# Tuning a minibinder against an ESAT-6-like protein

The target was an ESAT-6-like protein from Mycolicibacterium sediminis.

Target sequence: MLADNSLRVDPVALTDGAQQFRQTHEALHALLARLPGAEDALRGKWTGSAATRGTAMWSDLHDVFSAHIDQLAGDADTLQTAARIYRNRDEQQRADIDRQV

Starting minibinder: MAKDDDDDDEDILFEIVFGLVKLIARQLKHLKRLLRELKGDDDDDYKELRAFLSEKIKKYEKALKQVVKKIAKNPDEGKLFELMVEFADFAEDD

A model of the two together, with the target as the first chain:
Amino acid sequence: MLADNSLRVDPVALTDGAQQFRQTHEALHALLARLPGAEDALRGKWTGSAATRGTAMWSDLHDVFSAHIDQLAGDADTLQTAARIYRNRDEQQRADIDRQV
Amino acid sequence: MAKDDDDDDEDILFEIVFGLVKLIARQLKHLKRLLRELKGDDDDDYKELRAFLSEKIKKYEKALKQVVKKIAKNPDEGKLFELMVEFADFAEDD
Repeated sequence: MLADNSLRVDPVALTDGAQQFRQTHEALHALLARLPGAEDALRGKWTGSAATRGTAMWSDLHDVFSAHIDQLAGDADTLQTAARIYRNRDEQQRADIDRQV
Repeated sequence: MAKDDDDDDEDILFEIVFGLVKLIARQLKHLKRLLRELKGDDDDDYKELRAFLSEKIKKYEKALKQVVKKIAKNPDEGKLFELMVEFADFAEDD
């Protein structure tokens, strides 16, 4: 049951992690999409100097999230592609071992 | 435009921001776990994937740091301040 007795990378763990990363990224993107509507609802009701400061904070946070999440949109695709490539190489290595027997 | 309680709308914004911060931290945890799976003395086939993971870990850490900085500029938002303190420990711990 030692890691030394298996491939250095577990193909199930890599595939599962890539899928979990994609699911989480989709949830991130979906949640980000709700932010403008919630900001607008608050802006329409919230007044005074505290509201002005709070509205600026929410807009700044929205900009930070959008910039990073947009940059990471391709990461899920890249990671899933890498997991697929690794799984194919693992299958090829296993076939080679079977042929030696 | 319907007039709701300001607390309800602000609570929704807090929950959305809290959820975004948690999901970014979860992505960071996924990347760190995957990098740990690749830390062996692997051949060159995984060198680029390890570099990719390391780079993305830095980008997600930067995103969390920027969010914490923005929240810290508005300490009057007590709910966000408490969230920021608790979440800084979570993001750094993993």

All structures and binding changes described here were predicted by computer, not measured.

## 1. Glu10Phe + Phe52Tyr + Lys70Phe

In the binder's first helix, Glu10 rested against target Trp46. In its second, Phe52 touched target Asp75 and Thr78, while Lys70 lay along target Leu61 and Val64 and formed a salt bridge with Asp60.

Predicted affinity was far lower than for the starting design, which remained the running best. The mutant could not be placed reliably on the target, so the lost salt bridge was only a possible cause.

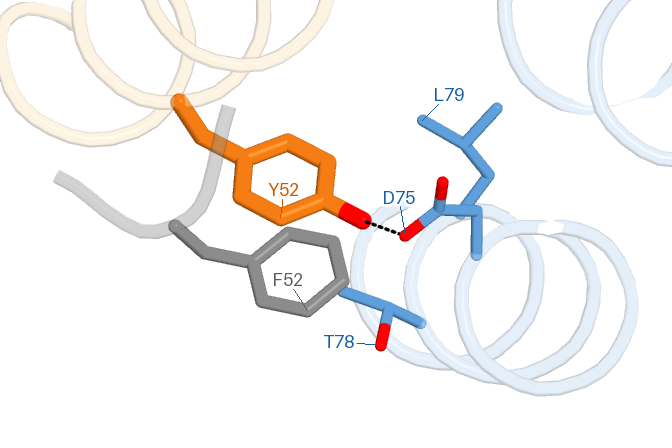
Phe52Tyr, with the old side chain in gray, the new one in orange, and target Asp75, Thr78 and Leu79 in blue. The close-ups each come from a single predicted structure, whose polar contacts are dashed; only those that persist from model to model count as bonds in the text.

## 2. Leu20Met + Asp42Trp + Asp76Gln

Binder Leu20, in helix 1, sat among target Leu31, Leu32 and Phe65. The two loop aspartates had no lasting target contact.

This mutant was expected to be a weaker binder and was dropped. Met20 additionally reached target Leu28, and both loop replacements stayed free. Elsewhere, binder Asp6 lost target Trp46, but no single mutation could be blamed.

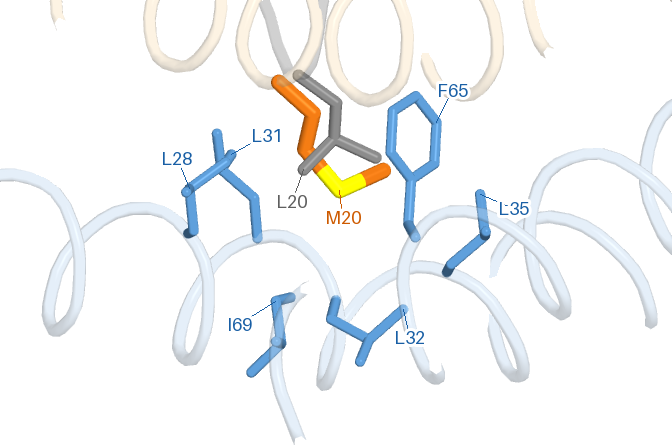
Leu20Met among target Leu28, Leu31, Leu32 and Phe65.

## 3. Leu34Val + Glu37Tyr + Asn74Lys

Late in binder helix 1, Leu34 met target Leu14, Gly17 and Leu79, and Glu37 grazed target Arg8, Val9 and Ala13. Loop residue Asn74 touched target Met57.

The combination gave much lower predicted affinity and no trustworthy bound structure. The shorter valine may have left a hydrophobic patch underfilled, though there were no contacts to confirm this.

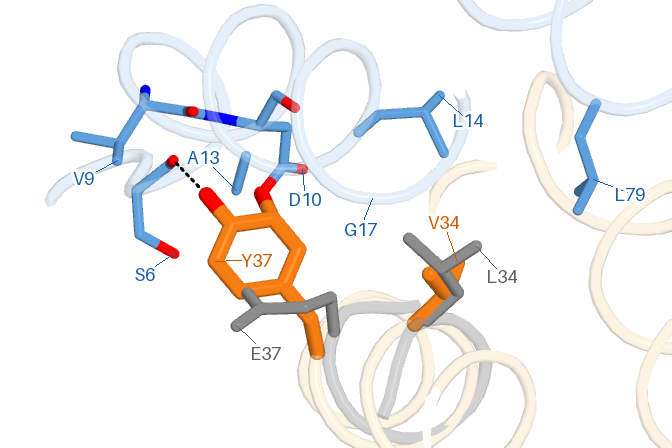
Leu34Val + Glu37Tyr near target Val9, Ala13, Leu14, Gly17 and Leu79.

## 4. Asp9Asn

Early in helix 1, binder Asp9 touched target Ala41 and Leu42 and paired with the positive charge of Lys45.

Predicted affinity was essentially unchanged, and the mutation was not kept. Neutral Asn9 gave up the salt bridge but hydrogen-bonded to the backbone of target Ala41, perhaps an even trade.

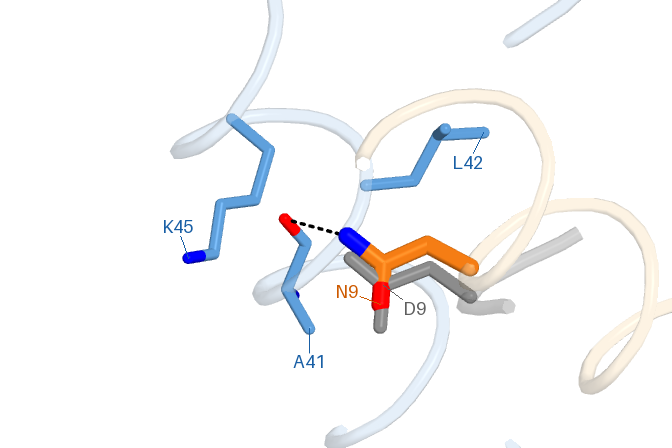
Asp9Asn beside target Ala41, Leu42 and Lys45.

## 5. Tyr60Trp

Binder Tyr60, in helix 2, leaned on target Phe21 and Leu72.

With tryptophan, predicted affinity was lower. Trp60 contacted target His68, Ile69 and Leu72 but left Phe21, while binder Leu34 lost target Leu14 and Gly17. The larger ring may have disturbed how the helices were seated.

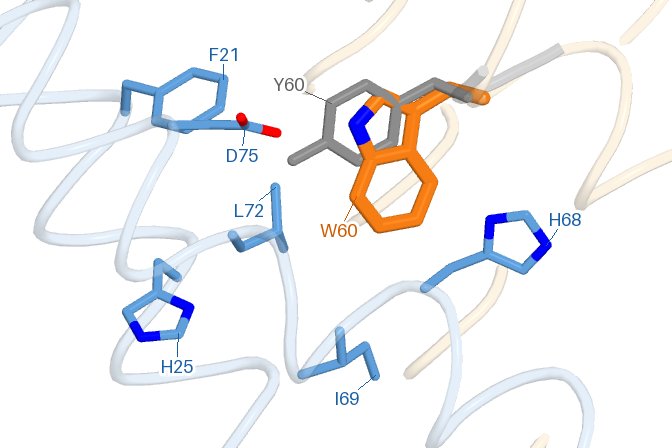
Tyr60Trp with target Phe21, His68, Ile69 and Leu72.

## 6. Asp76Trp

Binder Asp76, in the loop before helix 3, had no consistent partner on the target.

The mutant was expected to be a weaker binder than the running best. Trp76 did reach target Trp58, so the contacts left the decline unexplained: an added contact need not be a favorable one.

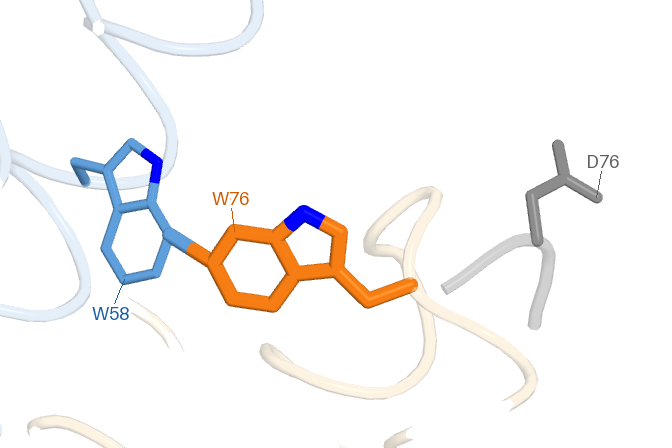
Asp76Trp near target Trp58, with the old binder overlaid on the new pose.

## 7. Glu10Leu + Leu31Gln + Lys56Glu

In binder helix 1, Glu10 touched target Trp46 and Leu31 touched target Phe21. Lys56, in helix 2, made a salt bridge to target Asp75.

Predicted affinity fell sharply, leaving the starting design as the running best. Leu10 added target Leu42, Gln31 put a polar amide against target Phe21, and Glu56 brought a negative charge close to target Asp75. Charge repulsion and poorer hydrophobic matching were both plausible causes.

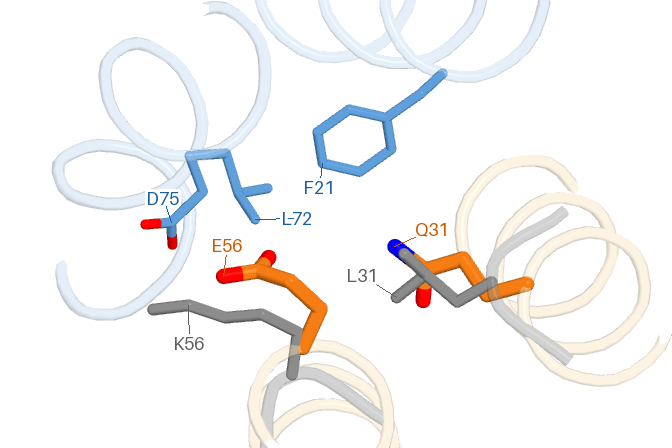
Leu31Gln + Lys56Glu with target Phe21, Leu72 and Asp75.

## 8. Glu10Phe + Leu20Met + His30Tyr

All three sites lay in binder helix 1. Glu10 met target Trp46, and Leu20 met target Leu31, Leu32 and Phe65. His30 touched target Gln20 and Phe21 and hydrogen-bonded to Thr24.

Predicted affinity was higher, and this mutant became the running best. Phe10 only brushed target Leu42, while Met20 added target Leu28. Tyr30 lay over target Gly17 and Phe21 and hydrogen-bonded to the Ala13 backbone. Glycine leaves room on a helix surface, which probably suited the tyrosine ring, but the gain belonged to the three mutations together.

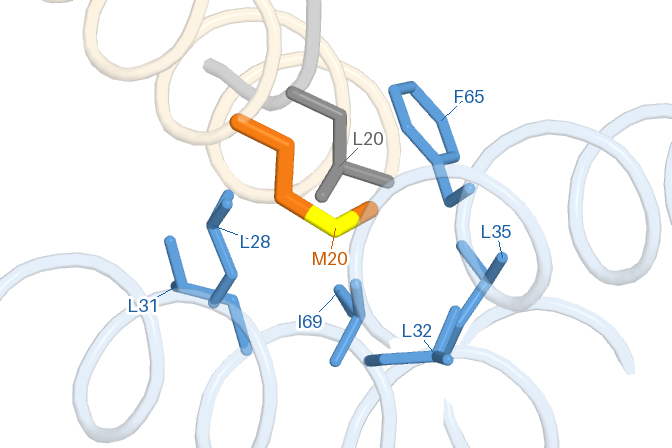
Leu20Met surrounded by target Leu28, Leu31, Leu32 and Phe65.

## 9. Leu31Met

Binder Leu31, next to the new tyrosine in helix 1, pressed against target Phe21.

This mutant was expected to be a much weaker binder. Met31 still touched target Phe21, but binder Arg26 and Gln27 lost hydrogen bonds to target Thr24 and His68, respectively. Hydrophobicity alone seemed insufficient here; leucine's branched shape may have helped position the helix.

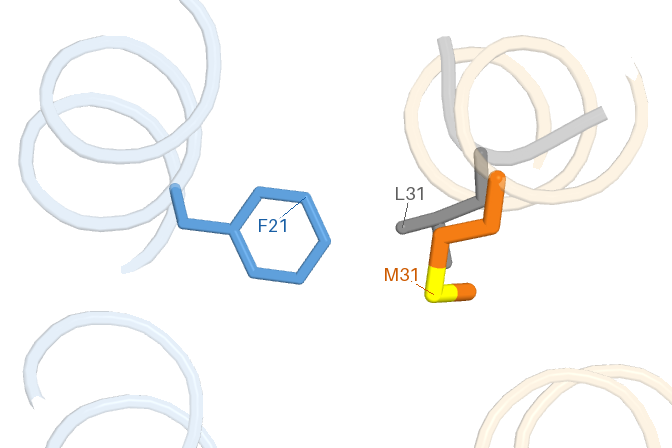
Leu31Met beside target Phe21.

## 10. Lys3Glu + Tyr60Asn + Leu80Ile

In the running best, binder Tyr60 touched target Phe21 and His68 and hydrogen-bonded to Asp75. Neither Lys3, near the binder's N terminus, nor Leu80, in helix 3, held a stable contact.

The result was lower predicted affinity. Asn60 hydrogen-bonded to target His68 but reached neither Phe21 nor Asp75. Glu3 stayed free, and Ile80 skimmed target Met57 and Trp58. Alongside Tyr60Trp, this suggested that tyrosine's contact with target Phe21 mattered, although the other mutations could have contributed.

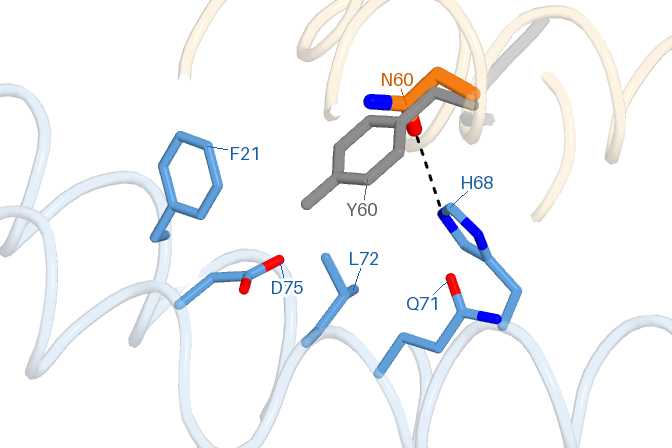
Tyr60Asn with target Phe21, His68 and Asp75.

## 11. Asp76Lys

The binder's loop residue Asp76 now formed a salt bridge with target Arg53.

Reversing the charge made little difference to predicted affinity, so aspartate stayed. Lys76 found no regular partner, implying that the bridge contributed little, as is common for ion pairs exposed to water.

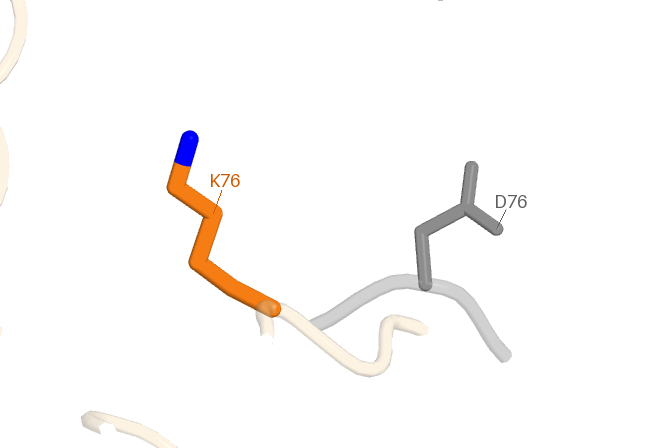
Asp76Lys, with the old binder superposed on the new pose and no target residue near enough to draw.

## 12. Tyr30Ser

From helix 1, binder Tyr30 covered target Gly17 and Phe21 and bonded to the Ala13 backbone.

Predicted affinity was far lower with serine. Ser30 hydrogen-bonded to target Gln20 but retained none of the tyrosine's contacts. This single mutation showed the position's importance in the model: a hydroxyl apparently could not replace the ring's surface and reach.

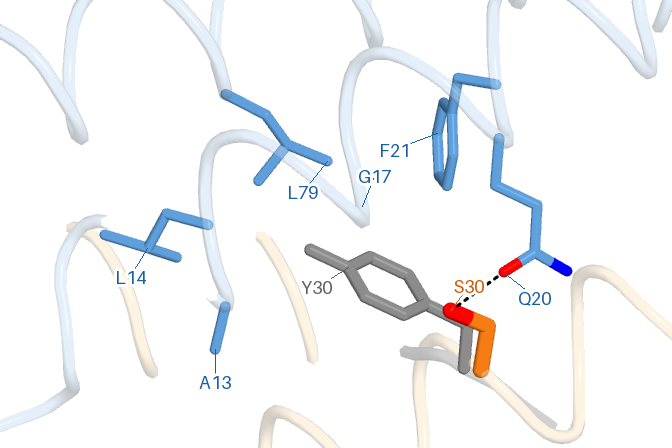
Tyr30Ser near target Ala13, Gly17, Gln20 and Phe21.

## 13. Asp5Glu

Binder Asp5, at the start of helix 1, made no persistent contact with the target.

The mutant was expected to bind about equally well and was not adopted. Glu5 also stayed free, so lengthening the side chain at constant charge probably changed little.

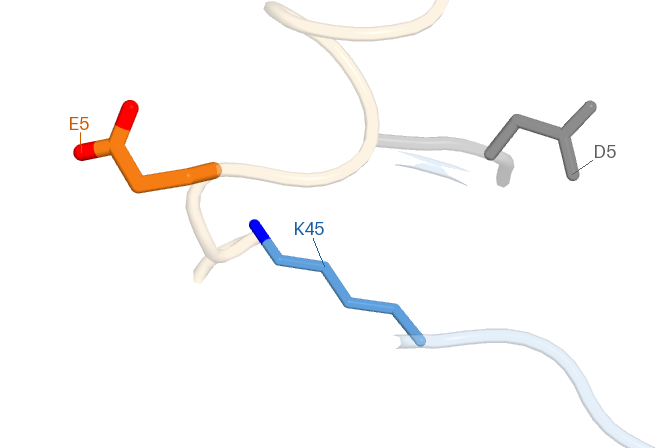
Asp5Glu and target Lys45, with the old binder overlaid on the new pose.

## 14. Gln27Phe + Asp41Leu + Tyr46Asp

Binder Gln27, in helix 1, touched target Phe21, Thr24 and Leu72 and hydrogen-bonded to His68. In the following loop, Asp41 met target Leu7, while Tyr46 touched target Arg8, Val9 and Tyr86 and bonded to the Val9 backbone.

A much weaker binder was predicted. Phe27 added target Gln20 but lost the His68 bond, Leu41 spread across target Leu7, Arg8 and Val9, and Asp46 hydrogen-bonded to target Tyr86. Binder Val17 and Val21 both lost target Phe65. The bulky ring may have displaced helix 1, though its effect was not isolated.

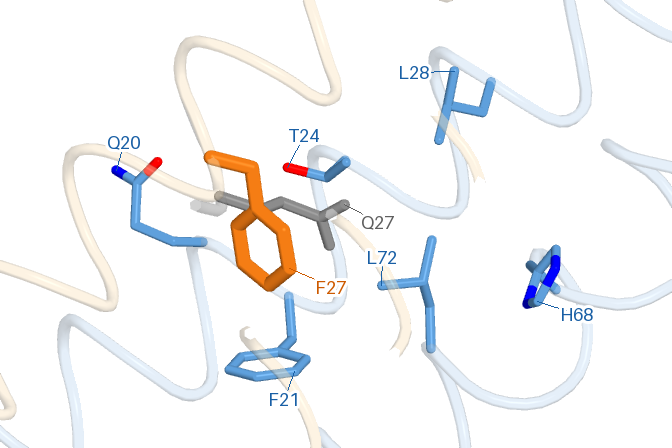
Gln27Phe among target Gln20, Phe21, Thr24, His68 and Leu72.

## 15. Gln27Asn

Binder Gln27 extended from helix 1 past target Phe21, Thr24 and Leu72 to bond with His68.

Shortening it by one carbon gave higher predicted affinity and a new running best. Asn27 hydrogen-bonded to target Gln20 and Thr24 while keeping Phe21, and binder Arg26 gained contact with target Gln20. The shorter amide seemed better matched to these nearby polar side chains.

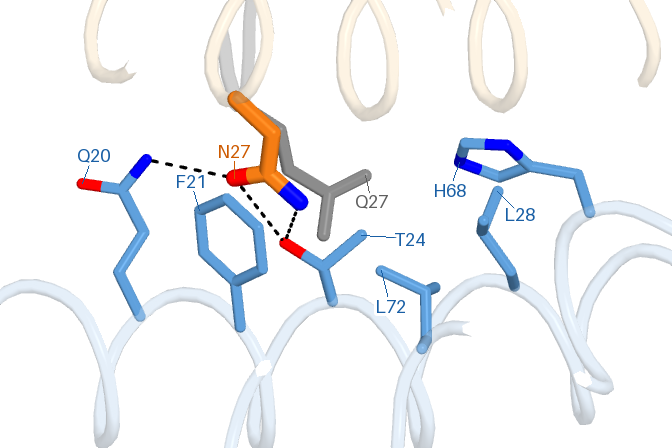
Gln27Asn with target Gln20, Phe21, Thr24 and His68.

## 16. Asp5Glu

In the new running best, binder Asp5 made only glancing contact with target Lys45.

Predicted affinity again barely moved, and aspartate was retained. Glu5 had no dependable contact, consistent with a position at the fringe of the interface.

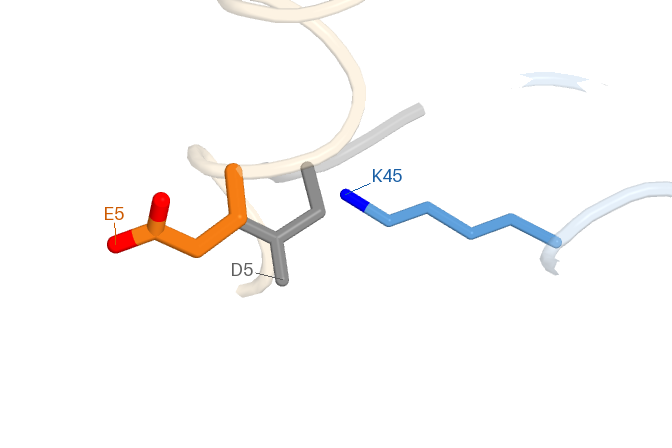
Asp5Glu near target Lys45.

## 17. Tyr46Asp + Ala63Val + Gly78Ser

Binder loop residue Tyr46 lay against target Val9 and Tyr86. Ala63, in helix 2, grazed target Val64 and His68, while Gly78, in helix 3, had no regular partner.

This mutant was expected to bind much like the running best and was not kept. Asp46 hydrogen-bonded to target Tyr86 and formed a salt bridge with Arg89. Val63 settled against target His68, and Ser78 stayed free. New polar contacts may have offset the lost aromatic packing.

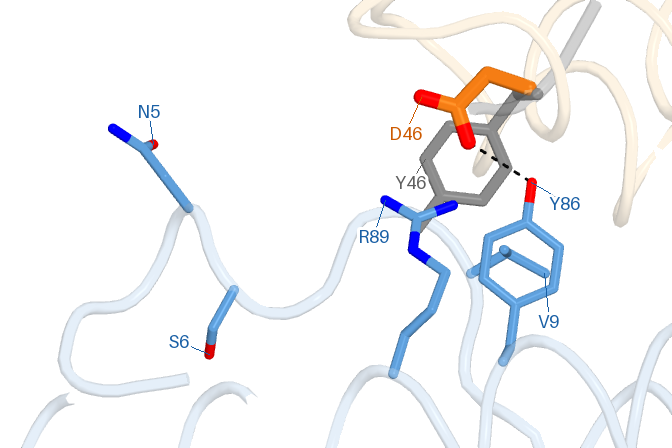
Tyr46Asp with target Val9, Tyr86 and Arg89.

## 18. Phe10Val

Binder Phe10, early in helix 1, now rested on target Trp46.

Valine left predicted affinity about the same, so phenylalanine remained. Val10 touched target Leu42 instead, suggesting that this site did not require an aromatic ring.

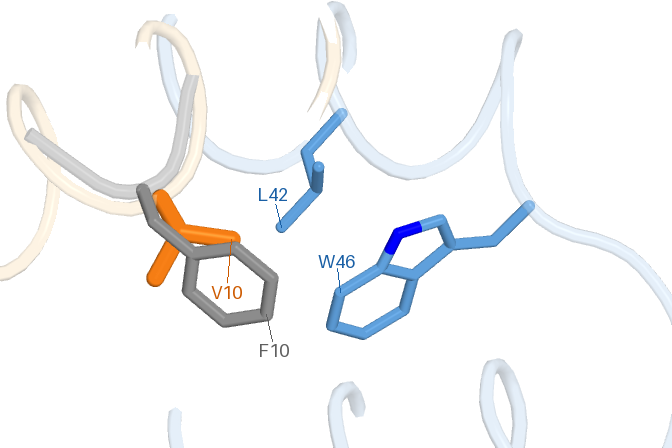
Phe10Val beside target Leu42 and Trp46.

## 19. Asn74Ser

Binder Asn74, in the loop after helix 2, contacted target Met57.

No appreciable change in affinity was predicted, and the mutation was set aside. Ser74 scarcely reached target Met57, so that contact was probably minor.

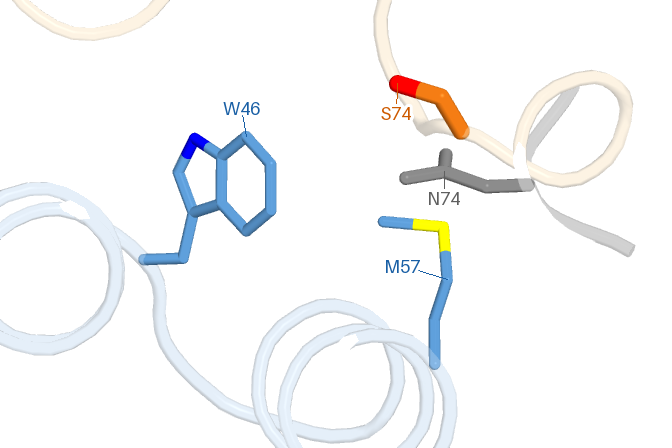
Asn74Ser near target Trp46 and Met57.

## The final design and what the target favors

The overall best design carried Glu10Phe + Leu20Met + Gln27Asn + His30Tyr and was expected to be a far stronger binder than the starting design, with a confidently modelled interface.

Final sequence: MAKDDDDDDFDILFEIVFGMVKLIARNLKYLKRLLRELKGDDDDDYKELRAFLSEKIKKYEKALKQVVKKIAKNPDEGKLFELMVEFADFAEDD

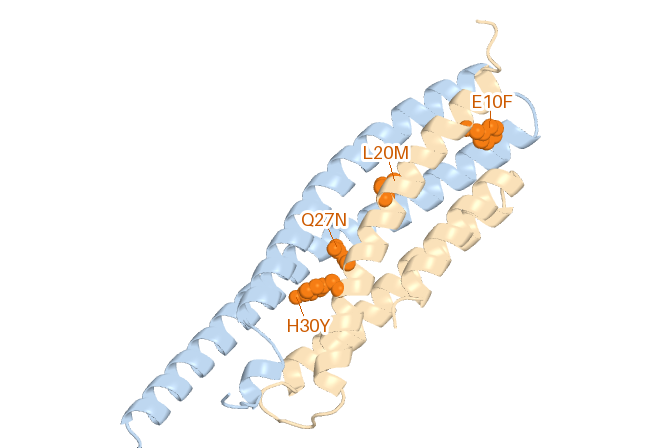
The final complex, with the target in pale blue, the binder in pale orange and the mutated side chains as orange spheres.

The predictions were especially sensitive to the binder residues around target Phe21. They favored a short amide at position 27, bonding to target Gln20 and Thr24, and tyrosine at 30, lying over target Gly17 and reaching the Ala13 backbone. They also preferred leucine at 31 and tyrosine at 60.

Binder Leu13, Ile16, Val17, Met20, Val21 and Ile24 formed a hydrophobic stripe against the target's leucines, Trp58 and Phe65, although none was tested alone. Binder Lys56 and Lys70 complemented target Asp75 and Asp60, and combinations removing either had much lower predicted affinity. Binder positions 5, 9, 10 and 74 tolerated the single mutations tried.

The predictions disfavored serine at binder position 30, methionine at 31 and tryptophan at 60 or 76. Less directly, they argued against a bulky ring at 27 or a negative charge at 56. Overall, they favored keeping the hydrophobic stripe and the two lysines while closely matching side-chain length and shape around target Phe21.